# A minibinder at the strand and helix of SUMO

The starting design is a 63-residue minibinder that lies against a strand and a helix of small ubiquitin-related modifier (SUMO). All structures and binding effects here are computed predictions, not measurements.

Target sequence: MSDTETKPSSQDGGDKKDGEYIKLKVIGQDSSEIHFKVKMTTHLKKLKESYSQRQGVPASTLRFLFEGQRIADNQTPKELGMEDEDVIEVYQEQTGGFWNH

Starting design: PEIEEIEVPKEDEEGYVTLDFVYDGGDVYEIVRVPRRALALILYLFRKGYLRELYALVRRLQQ

The predicted pose of the binder on its target:
């Protein structure tokens, strides 16, 4: 834990409170970068759907990864250990074909 | 989900503003940086409910 988060008694800590927002950077395959703020307890389905609406594609056609792991709809930033400025990568949902180049 | 509200903070640098698009009752915000001169049109499209046109405009402005 950083000393900037524990000194002196008036600091609002290195852990985000459940109602506090963190900023997540959602990066697409086209190098687009969309910034969202969500609460630590927000089900990430909401972020996935907002991103998909903004980009004009169904969320079911996309997979969202944090640190290489797929984000499930019912997961939250708190459960995944996300922090402010963390990155979510977005890829086309792939069904195993070798023709999608 | 649709944009439910647009919050307009102070100008963050010369010629640009940073907006918050509010979704899902405030559970999700999108941070959008656009030229200041586009703000009135963005707000107009939002007030009229022309959300498809609003998204297209923002996408064009951000490239």
């Amino acid at each position: 834990m950083s000393d900037t988060e524990t000194k002196p008694s008036s600091q609002d800590g290195g852990d985000k409170k459940d109602g506090e927002y963190i900023k997540l950077k959602v990066i697409g395959q086209d190098s687009s970068e969309i910034h969202f703020k969500v609460k630590m307890t927000t089900h990430l389905k909401k972020l996935k759907e907002s991103y998909s609406q903004r980009q004009g594609v169904p969320a079911s056609t996309l997979r969202f990864l944090f640190e290489g792991q797929r984000i499930a709809d019912n997961q939250t930033p708190k459960e995944l250990g996300m922090e402010d400025e963390d990155v979510i990568e977005v890829y086309q949902e792939q069904t195993g074909g070798f023709w999608n180049h | 989900p649709e944009i439910e509200e647009i919050e307009v903070p102070k100008e963050d640098e010369e010629g640009y503003v940073t907006l918050d698009f509010v979704y899902d009752g405030g559970d999700v915000y999108e941070i959008v940086r656009v030229p200041r001169r586009a703000l009135a049109l963005i707000l107009y499209l939002f007030r009229k409910g022309y959300l498809r046109e609003l998204y297209a405009l923002v996408r064009r402005l951000q490239q």

The binder's third strand pairs with the target's strand, with backbone hydrogen bonds from Tyr29 to target Lys37 and from Ile31 to target His35. Binder Val28 and Glu30 rest against target Phe36. Salt bridges join binder Asp20, Asp27 and Glu30 to target Lys37, Lys46 and Arg54, respectively. The binder's N-terminus and second helix meet the target's helix.

## Along the target's helix

Problem: Is p.Pro1Asn/p.Tyr23Ser in the binder harmful or helpful to the complex?

Solution: Very harmful, by prediction. In the starting design, N-terminal Pro1 lies against target Glu49 and Ser50, and second-strand Tyr23 also meets that serine. The variant cannot be placed reliably, so its contacts are unknown. Losing these rings may remove useful packing, but their effects cannot be separated.

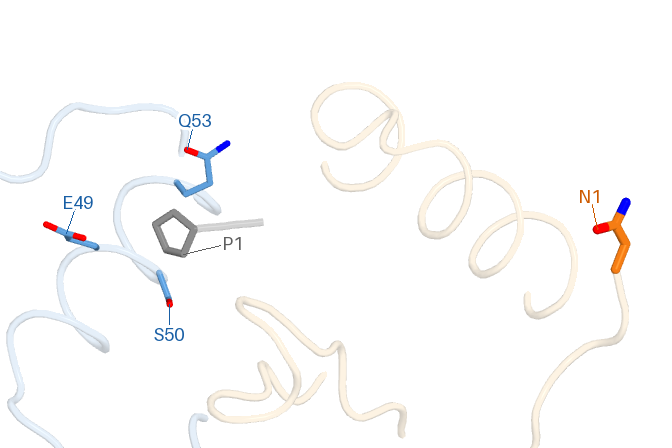
The p.Pro1Asn replacement, laid onto the earlier design's pose, with the old side chain gray, the new one orange, and target Glu49, Ser50 and Gln53 blue. In every panel, a dashed line is a polar contact in that particular model; only those that persist from model to model count as bonds in the text.

Problem: What is the expected binding outcome of p.Leu51Thr?

Solution: Probably improved binding. Leu51, in the binder's second helix, has no lasting target contact, whereas the smaller, polar threonine grazes target Gln53. Binder Tyr55 and the Pro1 backbone gain hydrogen bonds to that glutamine, so the benefit may be indirect. This variant becomes the current lead.

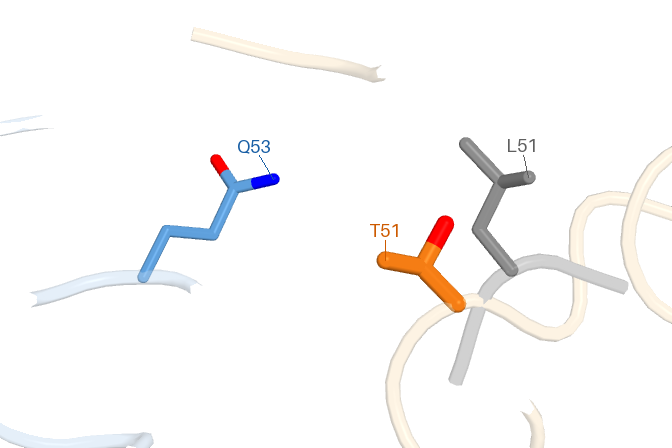
The p.Leu51Thr replacement with target Gln53.

Problem: Does p.Glu30Asp/p.Val58Glu weaken or strengthen the binder's grip?

Solution: It greatly weakens the predicted grip. The shorter Asp30 still meets target Phe36 and bridges to Arg54, but no longer reaches Ile34. Second-helix position 58 goes from brushing that arginine to forming a salt bridge with it, while binder Pro1 leaves target Ser50. The added charge pair apparently cannot offset the costs, which either replacement could cause.

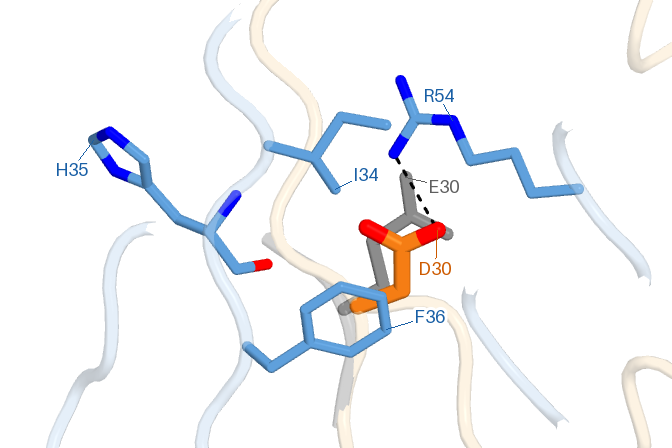
The p.Glu30Asp replacement with target Ile34, His35, Phe36 and Arg54.

## Around the target's lysines

Problem: How would you characterise the effect of p.Pro9Val/p.Asp27Glu on binding?

Solution: Favourable: predicted binding improves. Position 9, in the binder's first strand, makes no stable target contact before or after. On the third strand, Asp27 has salt bridges to target Lys39 and Lys46 and a backbone hydrogen bond to Thr42; the longer Glu27 instead hydrogen-bonds to Thr42 through its side chain and leans on Lys46. These contacts do not clearly explain the gain. Both replacements are carried forward.

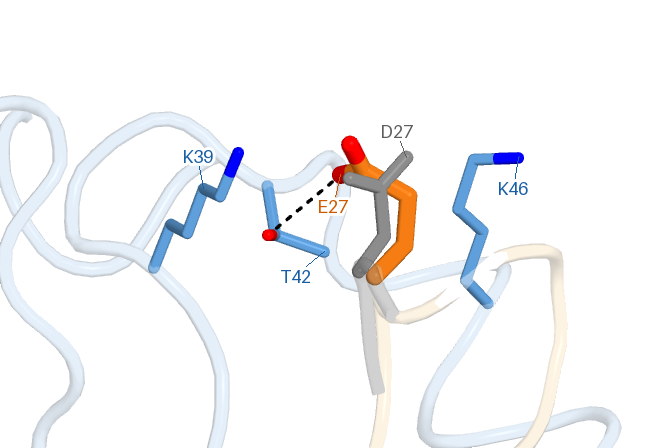
The p.Asp27Glu replacement with target Lys39, Thr42 and Lys46.

Problem: How does the p.Asp20Thr variant bind compared with the current lead?

Solution: It is predicted to bind more weakly. Second-strand Asp20 pairs with target Lys37, while uncharged threonine finds no steady partner. Binder Tyr29 also loses its packing against that lysine, and Ile31 its contact with target Lys23. The salt bridge may help organise this patch.

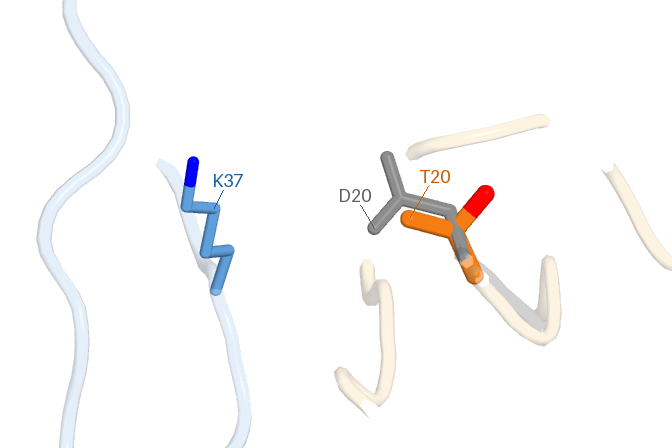
The p.Asp20Thr replacement with target Lys37.

## The binder's N-terminus

Problem: Does binding drop with p.Pro1Glu/p.Tyr55Ile?

Solution: Yes, computed binding drops sharply. Glu1 still touches target Gln53 but loses proline's backbone hydrogen bond to it and the packing against Glu49 and Ser50. In the binder's second helix, Ile55 lacks tyrosine's hydrogen bond to target Gln53 and scarcely reaches Arg54. Reduced coverage of the target's helix, from either replacement, is a plausible cause.

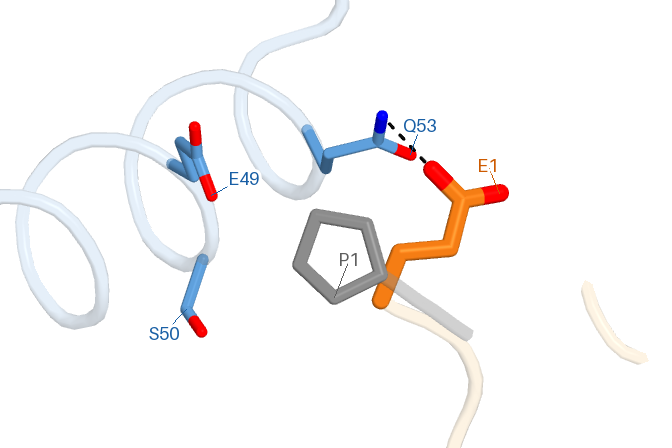
The p.Pro1Glu replacement with target Glu49, Ser50 and Gln53.

Problem: Is p.Glu2Ser harmful or helpful to the complex?

Solution: Neither; the prediction is roughly neutral. Binder loop residue Glu2 only skims target Gln53, and serine makes no lasting contact. Binder Tyr55 loses its hydrogen bond to the same glutamine, suggesting that bond is dispensable. The current lead keeps Glu2.

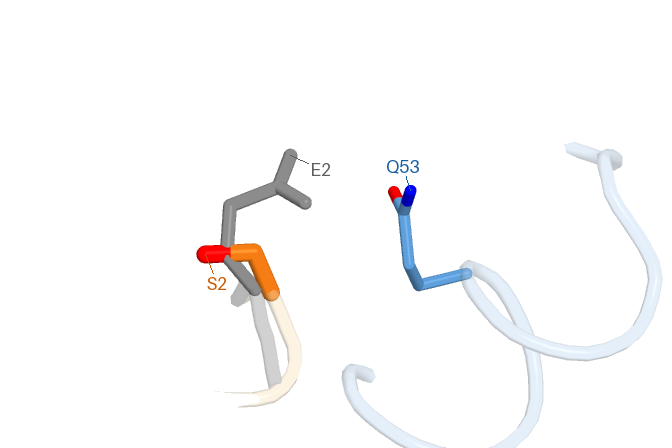
The p.Glu2Ser replacement with target Gln53.

## The third strand and the loop before it

Problem: What binding outcome is expected of p.Gly26Leu/p.Glu27Tyr?

Solution: Probably much diminished binding. Loop position 26 keeps its backbone hydrogen bond to target Tyr21. Tyr27 gives up glutamate's contact with target Lys46, lies against Lys39, and bonds through its backbone to Lys39 and Thr42. The contacts offer no clear explanation, though the loop may need glycine's flexibility, or the added bulk may fit poorly.

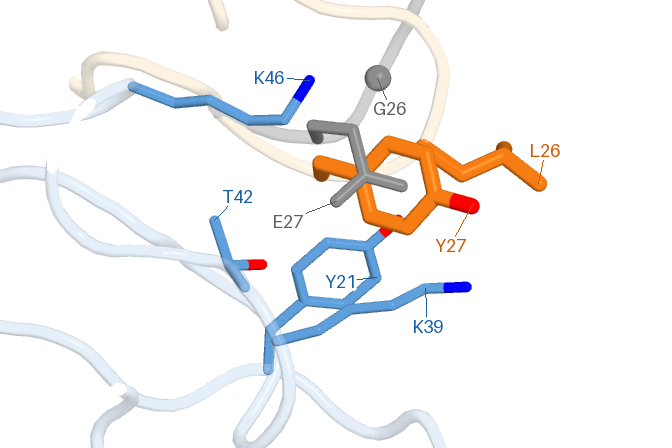
The p.Gly26Leu/p.Glu27Tyr replacements with target Tyr21, Lys39, Thr42 and Lys46.

Problem: Could you advise whether p.Tyr29Asp/p.Glu30Trp weakens or strengthens the grip?

Solution: It weakens the modelled grip severely. Asp29 preserves the strand pairing with target Lys37 but loses the ring's contact with Tyr21. Trp30 touches target Ile34, Phe36 and Arg54 as glutamate does, without the salt bridge, and binder Pro1 leaves target Glu49 and Ser50. Lost aromatic packing or tryptophan's size could be responsible.

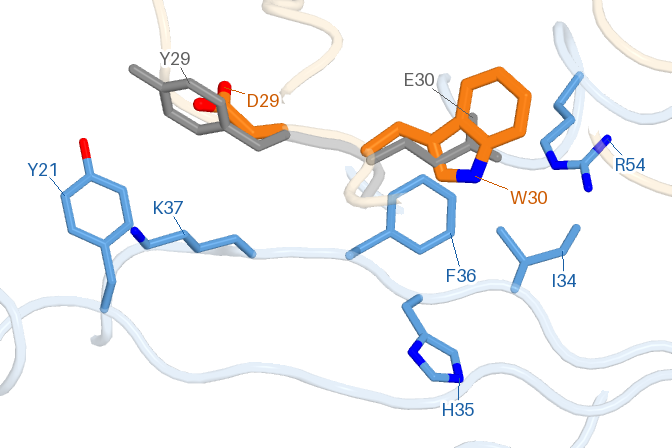
The p.Tyr29Asp/p.Glu30Trp replacements with target Tyr21, Ile34, Phe36, Lys37 and Arg54.

Problem: What effect does p.Glu2Ser/p.Gly26Asn have on binding?

Solution: Unfavourable: predicted binding suffers. Ser2 gives up a faint contact with target Gln53, and Asn26 retains the backbone bond to target Tyr21. Since p.Glu2Ser alone is neutral, suspicion falls on p.Gly26Asn. Glycine may allow a loop shape that residues with side chains adopt less easily.

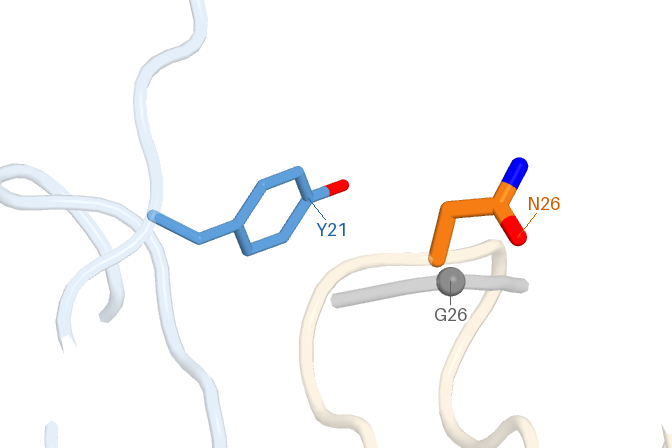
The p.Gly26Asn replacement with target Tyr21.

## The binder's second helix

Problem: How does p.Tyr55Trp compare with the current lead?

Solution: It is expected to bind more weakly. Tyrosine hydrogen-bonds to target Gln53 and rests on Arg54; tryptophan touches both without the bond. Because that bond can disappear harmlessly, as with p.Glu2Ser, a poorer fit of the larger ring seems the likelier cause.

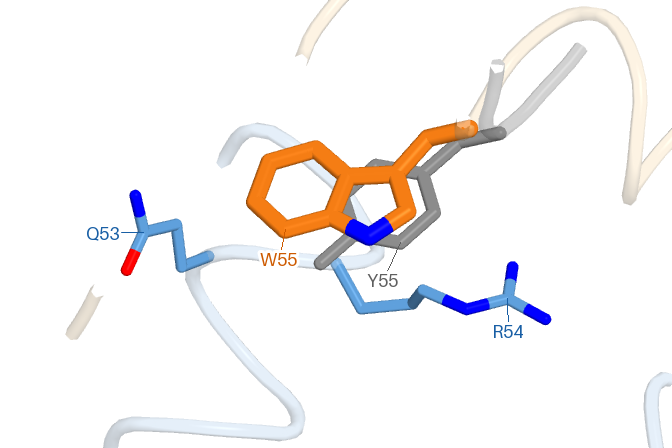
The p.Tyr55Trp replacement with target Gln53 and Arg54.

## Across the paired strands

Problem: Does binding drop with p.Asp20Leu/p.Ile31Trp?

Solution: Yes, it is predicted to drop steeply. Leu20 reduces the salt bridge with target Lys37 to a glancing touch. Trp31 keeps isoleucine's contacts with target Lys23, His35 and Lys37 and adds Phe36. Losing the acid probably contributes, as with p.Asp20Thr, but tryptophan's share is unknown.

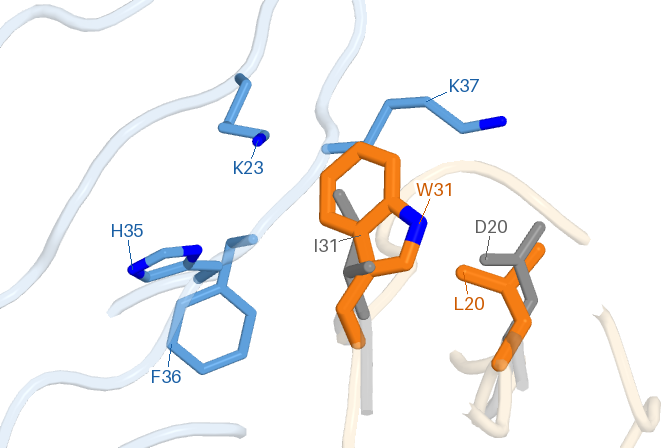
The p.Asp20Leu/p.Ile31Trp replacements with target Lys23, His35, Phe36 and Lys37.

Problem: Is p.Glu27Asp harmful or helpful to the complex?

Solution: Neither; computed binding is about the same. Aspartate recovers its salt bridges to target Lys39 and Lys46 and bonds to Thr42 through its backbone instead of its side chain. Either acid seems to serve, hinting that p.Pro9Val contributes to the earlier gain despite lacking a steady contact. The current lead keeps Glu27.

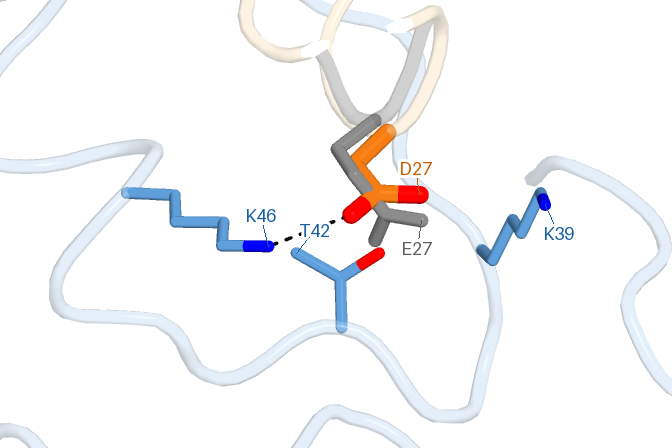
The p.Glu27Asp replacement with target Lys39, Thr42 and Lys46.

Problem: What is the expected binding outcome of p.Glu30Leu?

Solution: Probably improved binding. Leucine keeps the packing against target Phe36 and Arg54, while losing the salt bridge and the Ile34 contact. Binder Glu27 gains a backbone bond with target Lys39, and binder Arg59 now engages target Arg54 and Gln55. A nonpolar side chain plausibly suits the phenylalanine's surroundings better than an acid that must shed water to sit there. This variant becomes the current lead.

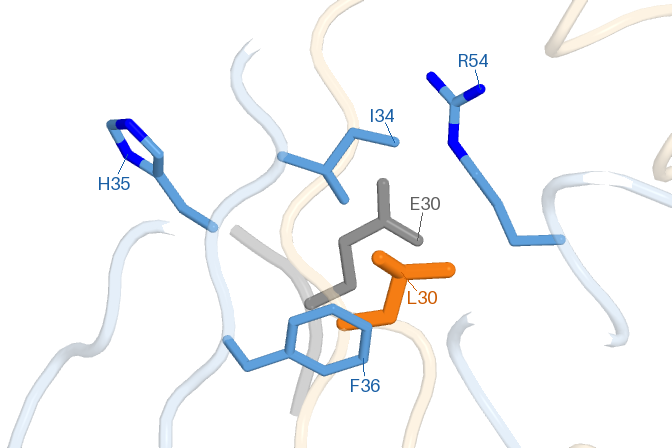
The p.Glu30Leu replacement with target Ile34, His35, Phe36 and Arg54.

## Around target Gln53 and Arg54

Problem: Does p.Pro1Thr weaken or strengthen the binder's grip?

Solution: Neither; the predicted grip is essentially unchanged. Threonine keeps the backbone bond to target Gln53 and exchanges proline's packing for a hydrogen bond to Glu49, apparently an even trade. The current lead keeps Pro1.

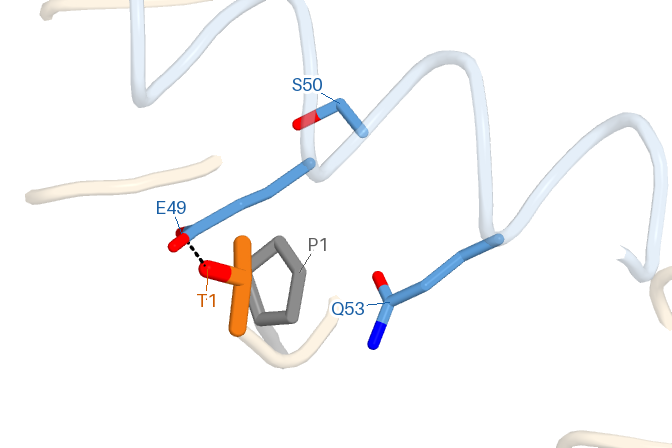
The p.Pro1Thr replacement with target Glu49, Ser50 and Gln53.

Problem: How would you characterise the effect of p.Arg59Glu?

Solution: Neutral: modelled binding is about the same. Second-helix Arg59 hydrogen-bonds to the backbone of target Arg54 and lies against Gln55, whereas glutamate merely brushes Arg54. Binder Leu30 loses touch with that residue, but Tyr55 regains its bond to target Gln53, perhaps compensating. The current lead keeps Arg59.

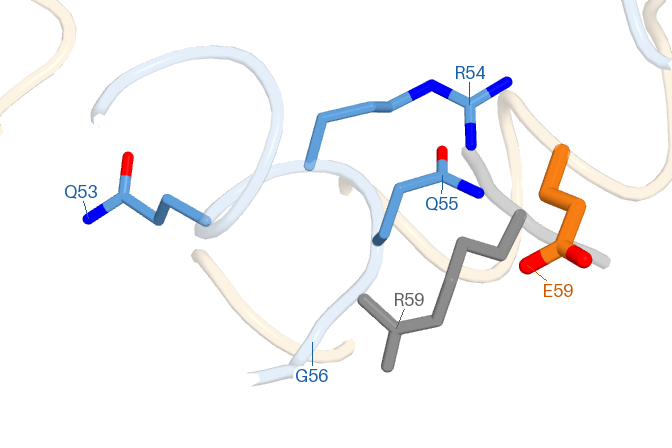
The p.Arg59Glu replacement with target Gln53, Arg54, Gln55 and Gly56.

Problem: How does the p.Leu30Arg variant bind compared with the current lead?

Solution: It is predicted to bind far more weakly. Arginine keeps contact with target Phe36 and reaches Ile34, but puts positive charge beside target Arg54. Binder Arg59 loses its hydrogen bond and packing and also sits near that charge. Repulsion is the likely cause, along with the loss of a nonpolar partner for the phenylalanine.

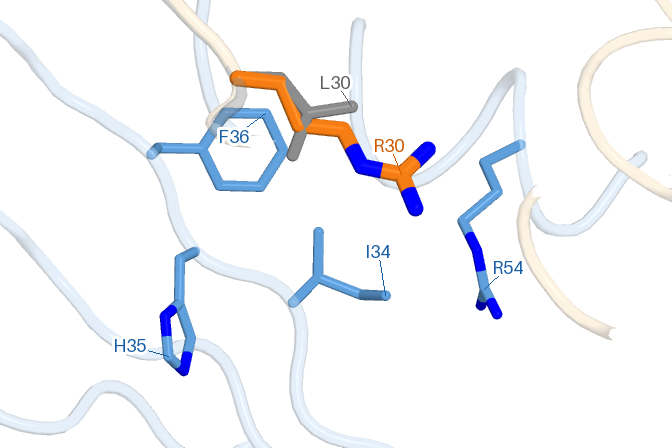
The p.Leu30Arg replacement, with the old binder laid onto the new pose, beside target Ile34, His35, Phe36 and Arg54.

## The whole interface

The best design carries p.Pro9Val/p.Asp27Glu/p.Glu30Leu/p.Leu51Thr. It is predicted to bind far better than the starting design, and its interface is modelled with confidence.

Final design: PEIEEIEVVKEDEEGYVTLDFVYDGGEVYLIVRVPRRALALILYLFRKGYTRELYALVRRLQQ

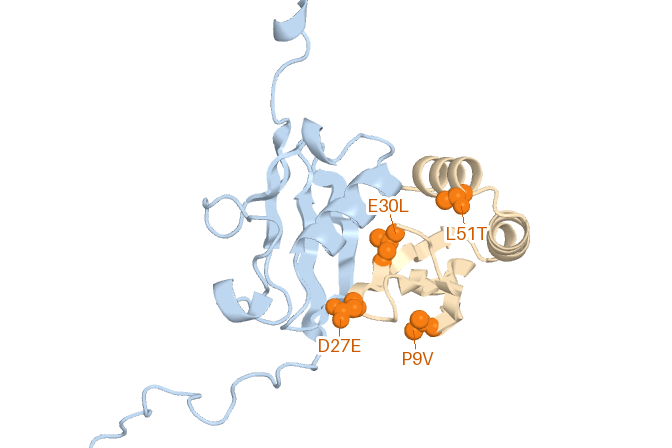
The whole final complex, with the target pale blue, the binder pale orange and side chains that differ from the start as orange spheres.

The predictions favour a binder strand paired with the backbone of target His35, Lys37 and Lys39, with binder Val28, Tyr29, Leu30 and Ile31 supplying the packing. Position 30 gives the clearest lesson: beside target Phe36 and Arg54, nonpolar leucine outperforms a salt-bridging glutamate, and arginine fares far worse than leucine.

Around that strand, they favour an acid at binder position 20 for target Lys37, glycine at 26 and either acid at 27. Facing the target's helix, they favour tyrosine at binder position 55, threonine over leucine at 51, and proline or threonine at 1. Positions 2 and 59 tolerate the replacements tried.

The predictions argue against removing the charge at binder position 20, adding a side chain at 26, placing positive charge at 30 or enlarging the ring at 55. New bulky aromatics at 27, 30 and 31 also warrant caution, although each appears only alongside another replacement.